# Side-chain swaps in a minibinder against an Ig-like domain-containing protein

The target is an Ig-like domain-containing protein from Clupeocephala.

Target sequence, possibly a single domain: MKKGRFWITPDPYHNDDNIQIGREVKISCQVEATPPEELIFSWLKNGRPLRSSERMVITQTDPDVAPGTTNLDIIDLKFTDFGTYTCVASLKNGGIPEISIDVNISSTTVPPNLTVPREKSPLVTQEGDTVDLQCLVSGKPKPIILWSRSDKEAPMPDGNMLSESYDGVLRIVNVSREMTGTYRCQTSQYNGFNVKPREATVELIVQCK

Starting binder: MSEEISEEVREALREFEEEAREEFGLNITVRVKARGSSSGHTIRIILPLEINGKELKKEIFLKF

The two are predicted to dock like this:
Amino acid sequence: MKKGRFWITPDPYHNDDNIQIGREVKISCQVEATPPEELIFSWLKNGRPLRSSERMVITQTDPDVAPGTTNLDIIDLKFTDFGTYTCVASLKNGGIPEISIDVNISSTTVPPNLTVPREKSPLVTQEGDTVDLQCLVSGKPKPIILWSRSDKEAPMPDGNMLSESYDGVLRIVNVSREMTGTYRCQTSQYNGFNVKPREATVELIVQCK
Amino acid sequence: MSEEISEEVREALREFEEEAREEFGLNITVRVKARGSSSGHTIRIILPLEINGKELKKEIFLKF
């Protein structure tokens, strides 16, 4: 069985909005050479030596588990992290040529944006109804949406000060009169690409009867 | 002295790059280089990349 693993933190999820927060990307290099304990690894970013830091963690896997393996974890992936990462491997005794593995990472991204369809604000509804507040979300990777009250410092109907949404929809069951007000949807500022958050507002009007 | 990568290795890397684009929407380009003098060796390189819980692996062999 071949070794070498990358994880996205929090735990991997199928290819949907939760996974796009880009918290952690791991790149591993594994070189099988004899003797593996004499392998020397180094990492470069864009041709310059890369050292461990708070967001860039370099480790070696336990030789008893996966010999000749070095790992680079990029925590909280940002646009500034795109570039070329190089794993350089050699043997102490010079028994193999120096191996360089360049991994260039880039993407065509779409900056996040939020809009509210005109027909979806203001929403007028009756007390006791179920209503969906909606922000249309765009962006690649797709951002996480946070909902809050913008007209007052009050919890969301679920009791939290912020409610997460992954499709841009906030469903409120059994609306009450005090839920009348303005709600804000916003992109998370921690989407892993260091992009300025976007926001939009939805007005909800709950009528008696 | 640098060793050029065989066409078999280049094709394997292209497949890996295409899979990464399709799976993750990332442009991944991998180049493997060898520098120095050595003969009679086969070196196995494993390029694991895992994003969004999906792992892409490519195994290549360099012969000197």

Every structure and binding outcome here comes from computation, and none from measurement.

## Round 1: p.Glu23Ser + p.Leu26Met

The binder's helical Glu23 has no lasting target contact, while its loop residue Leu26 grazes target Ile105, Ser106 and Ser107. In the prediction, these swaps render the binder no more or less sticky. Ser23 stays out of contact and Met26 rests against Ile105, apparently adding little over leucine. The starting design stays.

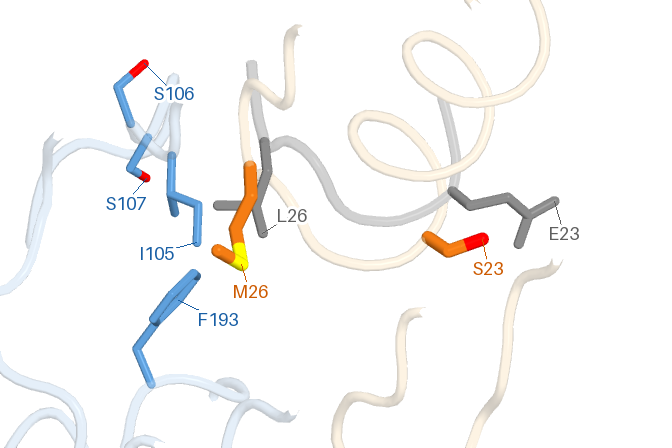
The swaps p.Glu23Ser + p.Leu26Met with target Ile105, Ser106, Ser107 and Phe193, showing old side chains in gray, new ones in orange and target residues in blue. The close-ups each come from a single predicted structure, whose polar contacts are dashed; the description keeps to bonds found in a majority of the models.

## Round 2: p.Thr42Ile

Thr42, in the binder's second strand, makes no consistent contact with the target. For this swap, predicted binding holds. The variant has no reliable pose, so its contacts cannot be read, and it is set aside.

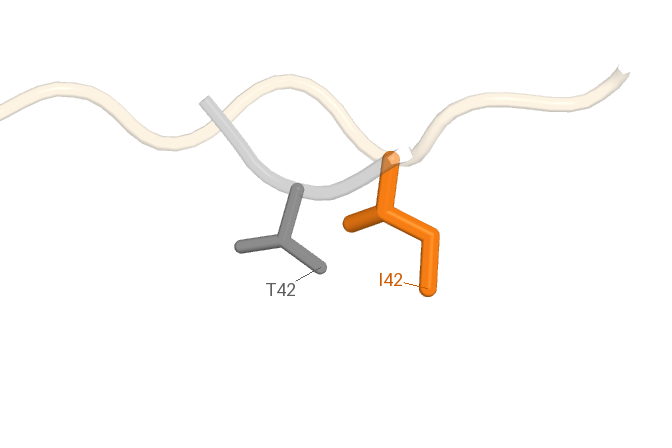
The p.Thr42Ile variant laid onto the earlier pose, with no target residue near enough to draw.

## Round 3: p.Arg31Met

Arg31, in the binder's first strand, forms a backbone hydrogen bond with target Asp102. The computed verdict is probably a worse binder, and arginine stays. No dependable pose emerges. Methionine could make the same backbone bond, so that contact does not explain the loss, though removing a positive charge near Asp102 might.

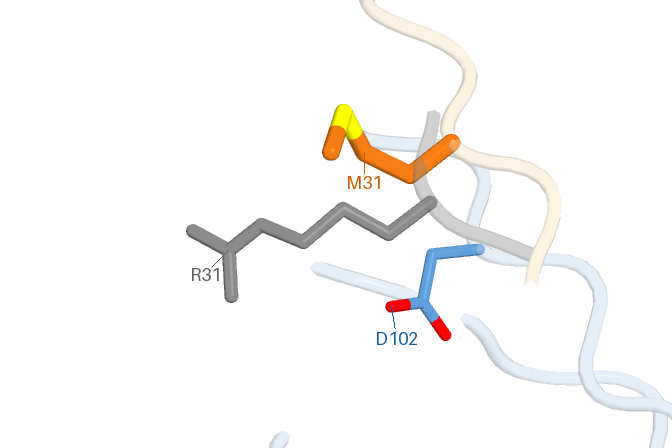
The p.Arg31Met swap with target Asp102.

## Round 4: p.Ile43Val

The binder's Ile43, in the second strand, lies against target Ile96 and Ile99. Valine leaves the modelled binder about as sticky as before. Val43 meets target Val31 and Ile99, while binder His41 picks up Ile96. Hydrophobic contact seems to be redistributed without net gain, and isoleucine is retained.

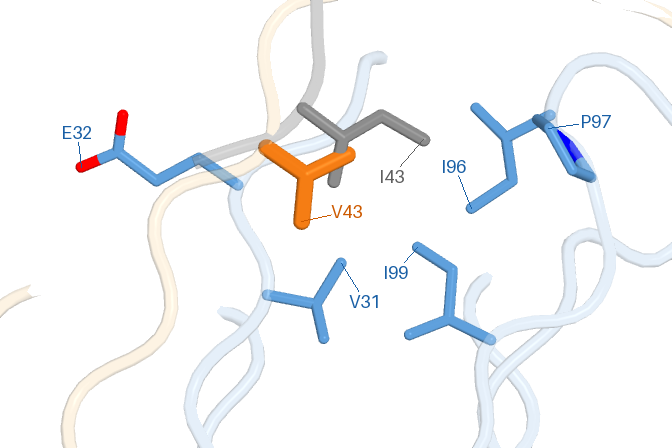
The p.Ile43Val swap with target Val31, Glu32, Ile96, Pro97 and Ile99.

## Round 5: p.Glu23Arg + p.Arg35Asp

Binder Glu23 has no steady partner, whereas first-strand Arg35 holds target Glu98 by both backbone hydrogen bonding and a salt bridge. With both swaps, binding is expected to hold. Arg23 finds no partner, Asp35 keeps only the backbone bond, and binder His41 gains contact with target Ile96. The bridge may be dispensable, although the other changes could mask its loss. Neither swap is kept.

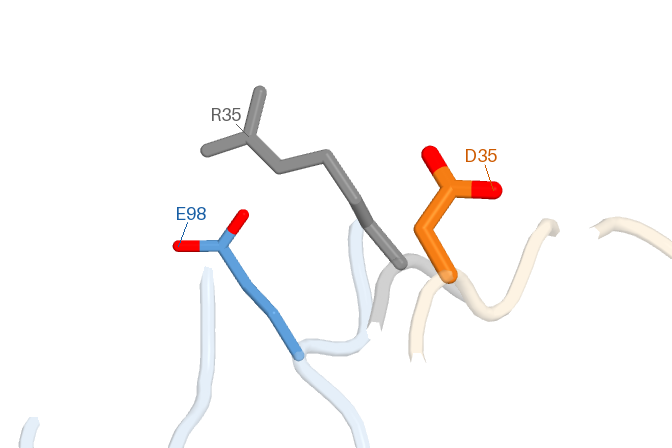
The p.Arg35Asp swap with target Glu98.

## Round 6: p.Ile28Val

Ile28, in the binder's first strand, nestles against target Ile105. The prediction is probably a neutral change. The pose is too uncertain to show whether the shorter valine still reaches Ile105, and isoleucine remains.

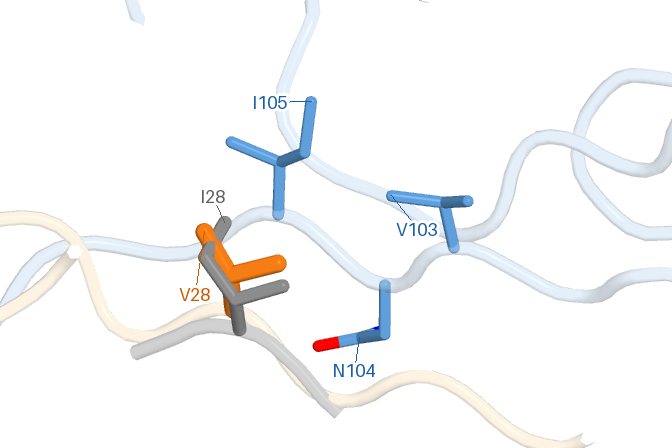
The p.Ile28Val swap with target Val103, Asn104 and Ile105.

## Round 7: p.Arg44Gln + p.Glu50Asp

In the binder's second strand, Arg44 engages target Glu32 through backbone bonding, packing and a salt bridge, and Glu50 brushes target Lys26. The pair makes the binder no more or less sticky in the model.

Gln44 only skims target Gln30, Val31 and Glu32, as Asp50 does Glu24, Val25 and Lys26. Binder Ile46 loses its backbone bond to Gln30, and binder Leu47 leaves Ile101. These losses do not explain the level outcome. Neither swap is adopted.

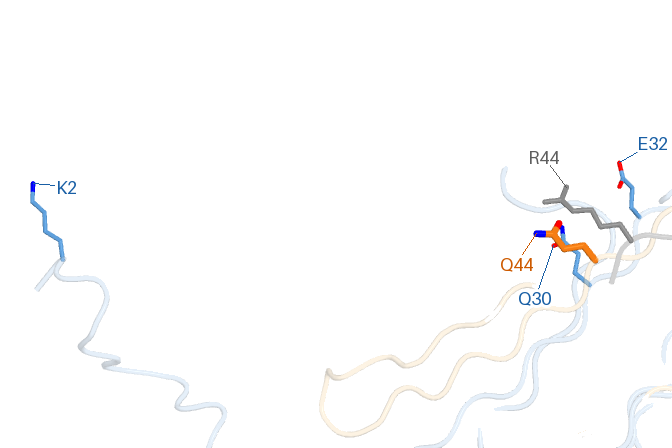
The p.Arg44Gln swap with target Lys2, Gln30 and Glu32.

## Round 8: p.Ile45Phe

The binder's second-strand Ile45 sits against target Ile101. With phenylalanine, computed binding is about unchanged. Without a trustworthy pose, it is unclear how the ring is accommodated, and the starting design remains the best design so far.

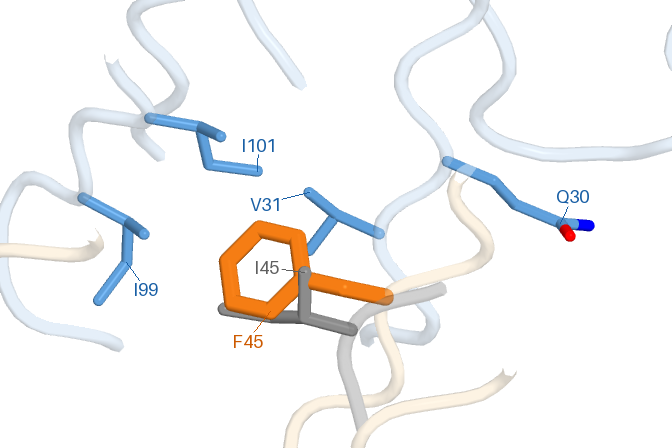
The p.Ile45Phe swap with target Gln30, Val31, Ile99 and Ile101.

## Round 9: p.Lys33Arg

Lys33, in the binder's first strand, pairs through its backbone with target Ser100. The modelled result is probably a better binder.

Arg33 keeps that bond, lies against Ser100 and adds a salt bridge to target Asp102. Both side chains are positive, so the gain likely comes from arginine's longer reach and its flat guanidinium group, which suits a carboxylate. Ser100 and Asp102, two apart along a strand, point to the same face, where one long side chain can meet both. This becomes the best design so far.

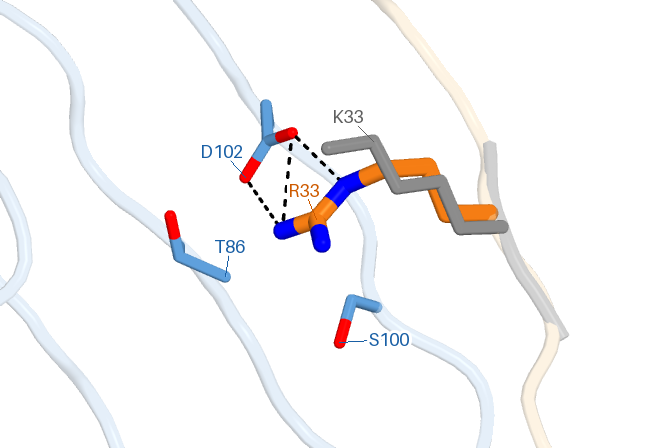
The p.Lys33Arg swap with target Thr86, Ser100 and Asp102.

## Round 10: p.Leu47Phe + p.Ile51Lys

Along the binder's second strand, Leu47 contacts target Ile101, and Ile51 contacts target Arg23 and Val25. Together, the swaps render the binder less sticky in the prediction.

The pose shifts: Phe47 now meets target Phe6, Val25 and Ile105, and Lys51 has no stable partner. Binder Arg35, His41 and Ile43 gain packing, but Ile28 leaves target Ile105, Ser38 leaves Pro97, and His41 loses its hydrogen bond to Gly95. The ring may displace the binder, or lysine's charge may suit Val25 and Arg23 poorly. Both swaps are dropped.

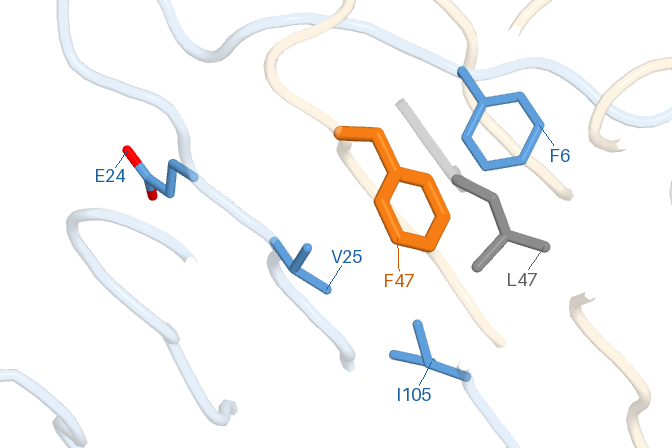
The p.Leu47Phe swap with target Phe6, Glu24, Val25 and Ile105, the old binder laid onto the new pose.

## Round 11: p.Glu50Ile + p.Ile51Tyr

In the best design so far, Glu50 forms a backbone bond with target Lys26, and Ile51 leans on target Arg23 and Val25. Here predicted binding worsens, and the pair is discarded. No reliable pose is available. Losing a negative charge near Lys26 or placing a hydroxyl near Val25 could be responsible, but the effects cannot be separated.

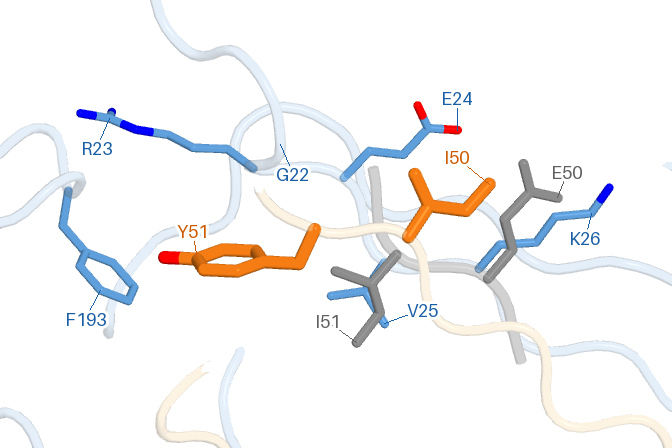
The swaps p.Glu50Ile + p.Ile51Tyr with target Arg23, Glu24, Val25 and Lys26.

## Round 12: p.Leu49Ala

The binder's second-strand Leu49 only lightly touches target Val25, Lys26 and Ile27. The computed reading is probably a worse binder, so leucine stays. Ala49 grazes just Lys26, while binder Ile51 loses target Arg23 and binder His41 loses its bond to Gly95. Leucine's bulk may support the strand's position more than its faint contacts suggest.

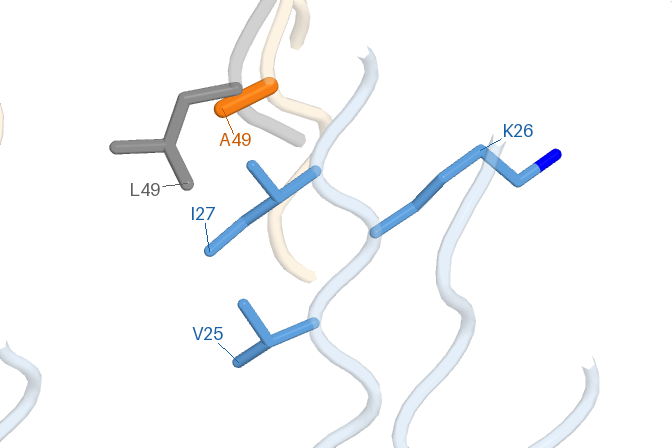
The p.Leu49Ala swap with target Val25, Lys26 and Ile27.

## Round 13: p.Pro48Ser + p.Ile51Phe

Binder Pro48, in the second strand, rests on target Ser28 and shares a backbone bond with it, while Ile51 touches target Arg23 and Val25. These swaps render the binder far stickier in the prediction.

Ser48 keeps the backbone bond, and Phe51 lies against Val25. Binder Leu26 trades target Phe82 for Ile105, and hydrogen bonds from binder Phe24 to Arg23 and from His41 to Gly95 disappear. The contacts alone do not account for so large a gain. Proline lacks a backbone NH and fits strands poorly, so serine may allow more regular pairing, while phenylalanine offers Val25 a broad nonpolar face. Neither swap can be credited alone. Both join Arg33 in the best design so far.

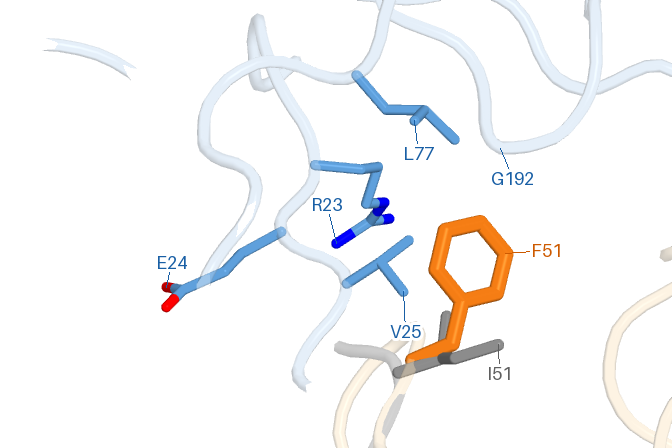
The p.Ile51Phe swap with target Arg23, Glu24, Val25 and Leu77.

## Round 14: p.Glu3Gln + p.Thr42Ile

Neither Glu3, in a loop near the binder's N-terminus, nor second-strand Thr42 has a persistent target contact. With this pair, modelled binding holds. Both new residues stay clear of the target, which probably explains the indifference, although binder Leu26 loses target Ile105. Neither swap is carried forward.

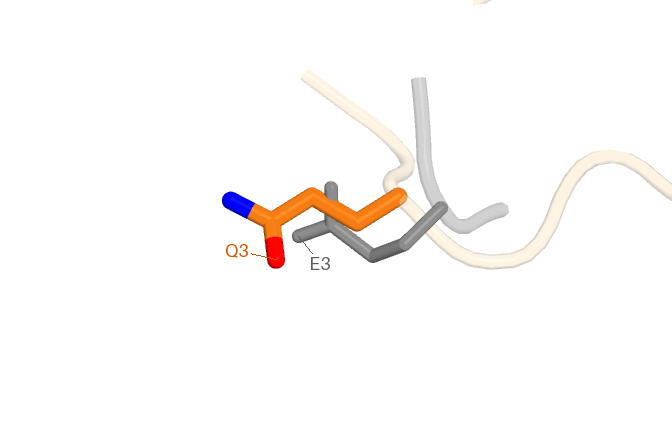
The p.Glu3Gln swap, with no target residue near enough to draw.

## Round 15: p.Thr42Ile

Binder Thr42, still without a target partner, is now swapped alone in the design carrying Arg33, Ser48 and Phe51. The predicted effect is probably neutral. Ile42 makes no lasting contact, and binder Leu26 again leaves target Ile105. Added hydrophobicity seems to have nothing to meet here, and threonine stays.

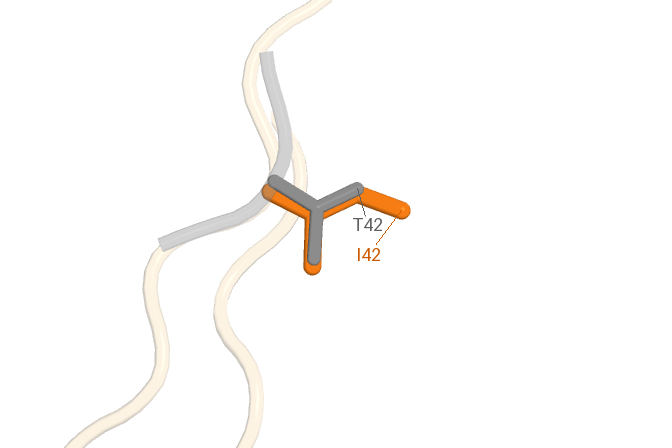
The p.Thr42Ile swap, with no target residue close enough to show.

## The overall best design

The best design comes from round 13 and carries p.Lys33Arg + p.Pro48Ser + p.Ile51Phe. Its interface is modelled with confidence, and it is predicted to bind far better than the start.

Final sequence: MSEEISEEVREALREFEEEAREEFGLNITVRVRARGSSSGHTIRIILSLEFNGKELKKEIFLKF

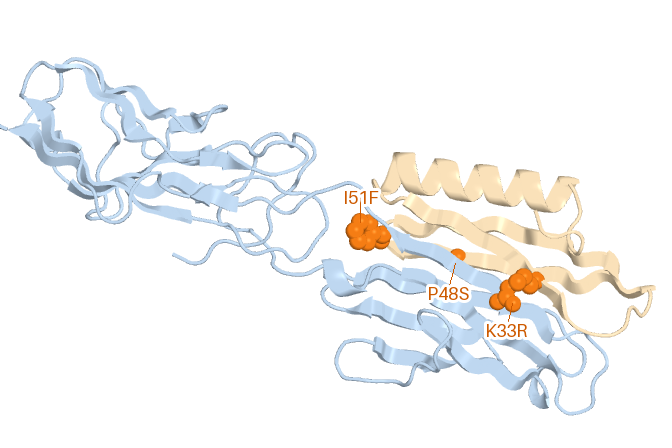
The whole final complex, with the target pale blue, the binder pale orange and side chains that differ from the start as orange spheres.

## What this target wants from a binder

The predictions favor backbone pairing along two target strands. Binder residues 27, 29, 31, 33 and 35 follow the target from Ser106 to Glu98, while 44, 46, 48 and 50 follow it from Glu32 to Lys26.

Nonpolar side chains suit the surface between them: binder Leu26 and Ile28 on target Ile105, Val32, Ile45 and Leu47 on Ile101, and Ile43, Leu62 and Phe64 around Ile99. The models prefer arginine over lysine at binder position 33, where it reaches Asp102, and favor Ser48 together with Phe51. Binder Arg35 and Arg44 bridge to Glu98 and Glu32, but appear less essential.

The predictions argue against methionine at binder position 31, alanine at 49, and the pairs Phe47 with Lys51 and Ile50 with Tyr51. The swaps tried at positions 3, 23 and 42, which lack steady target contact, bring no predicted gain.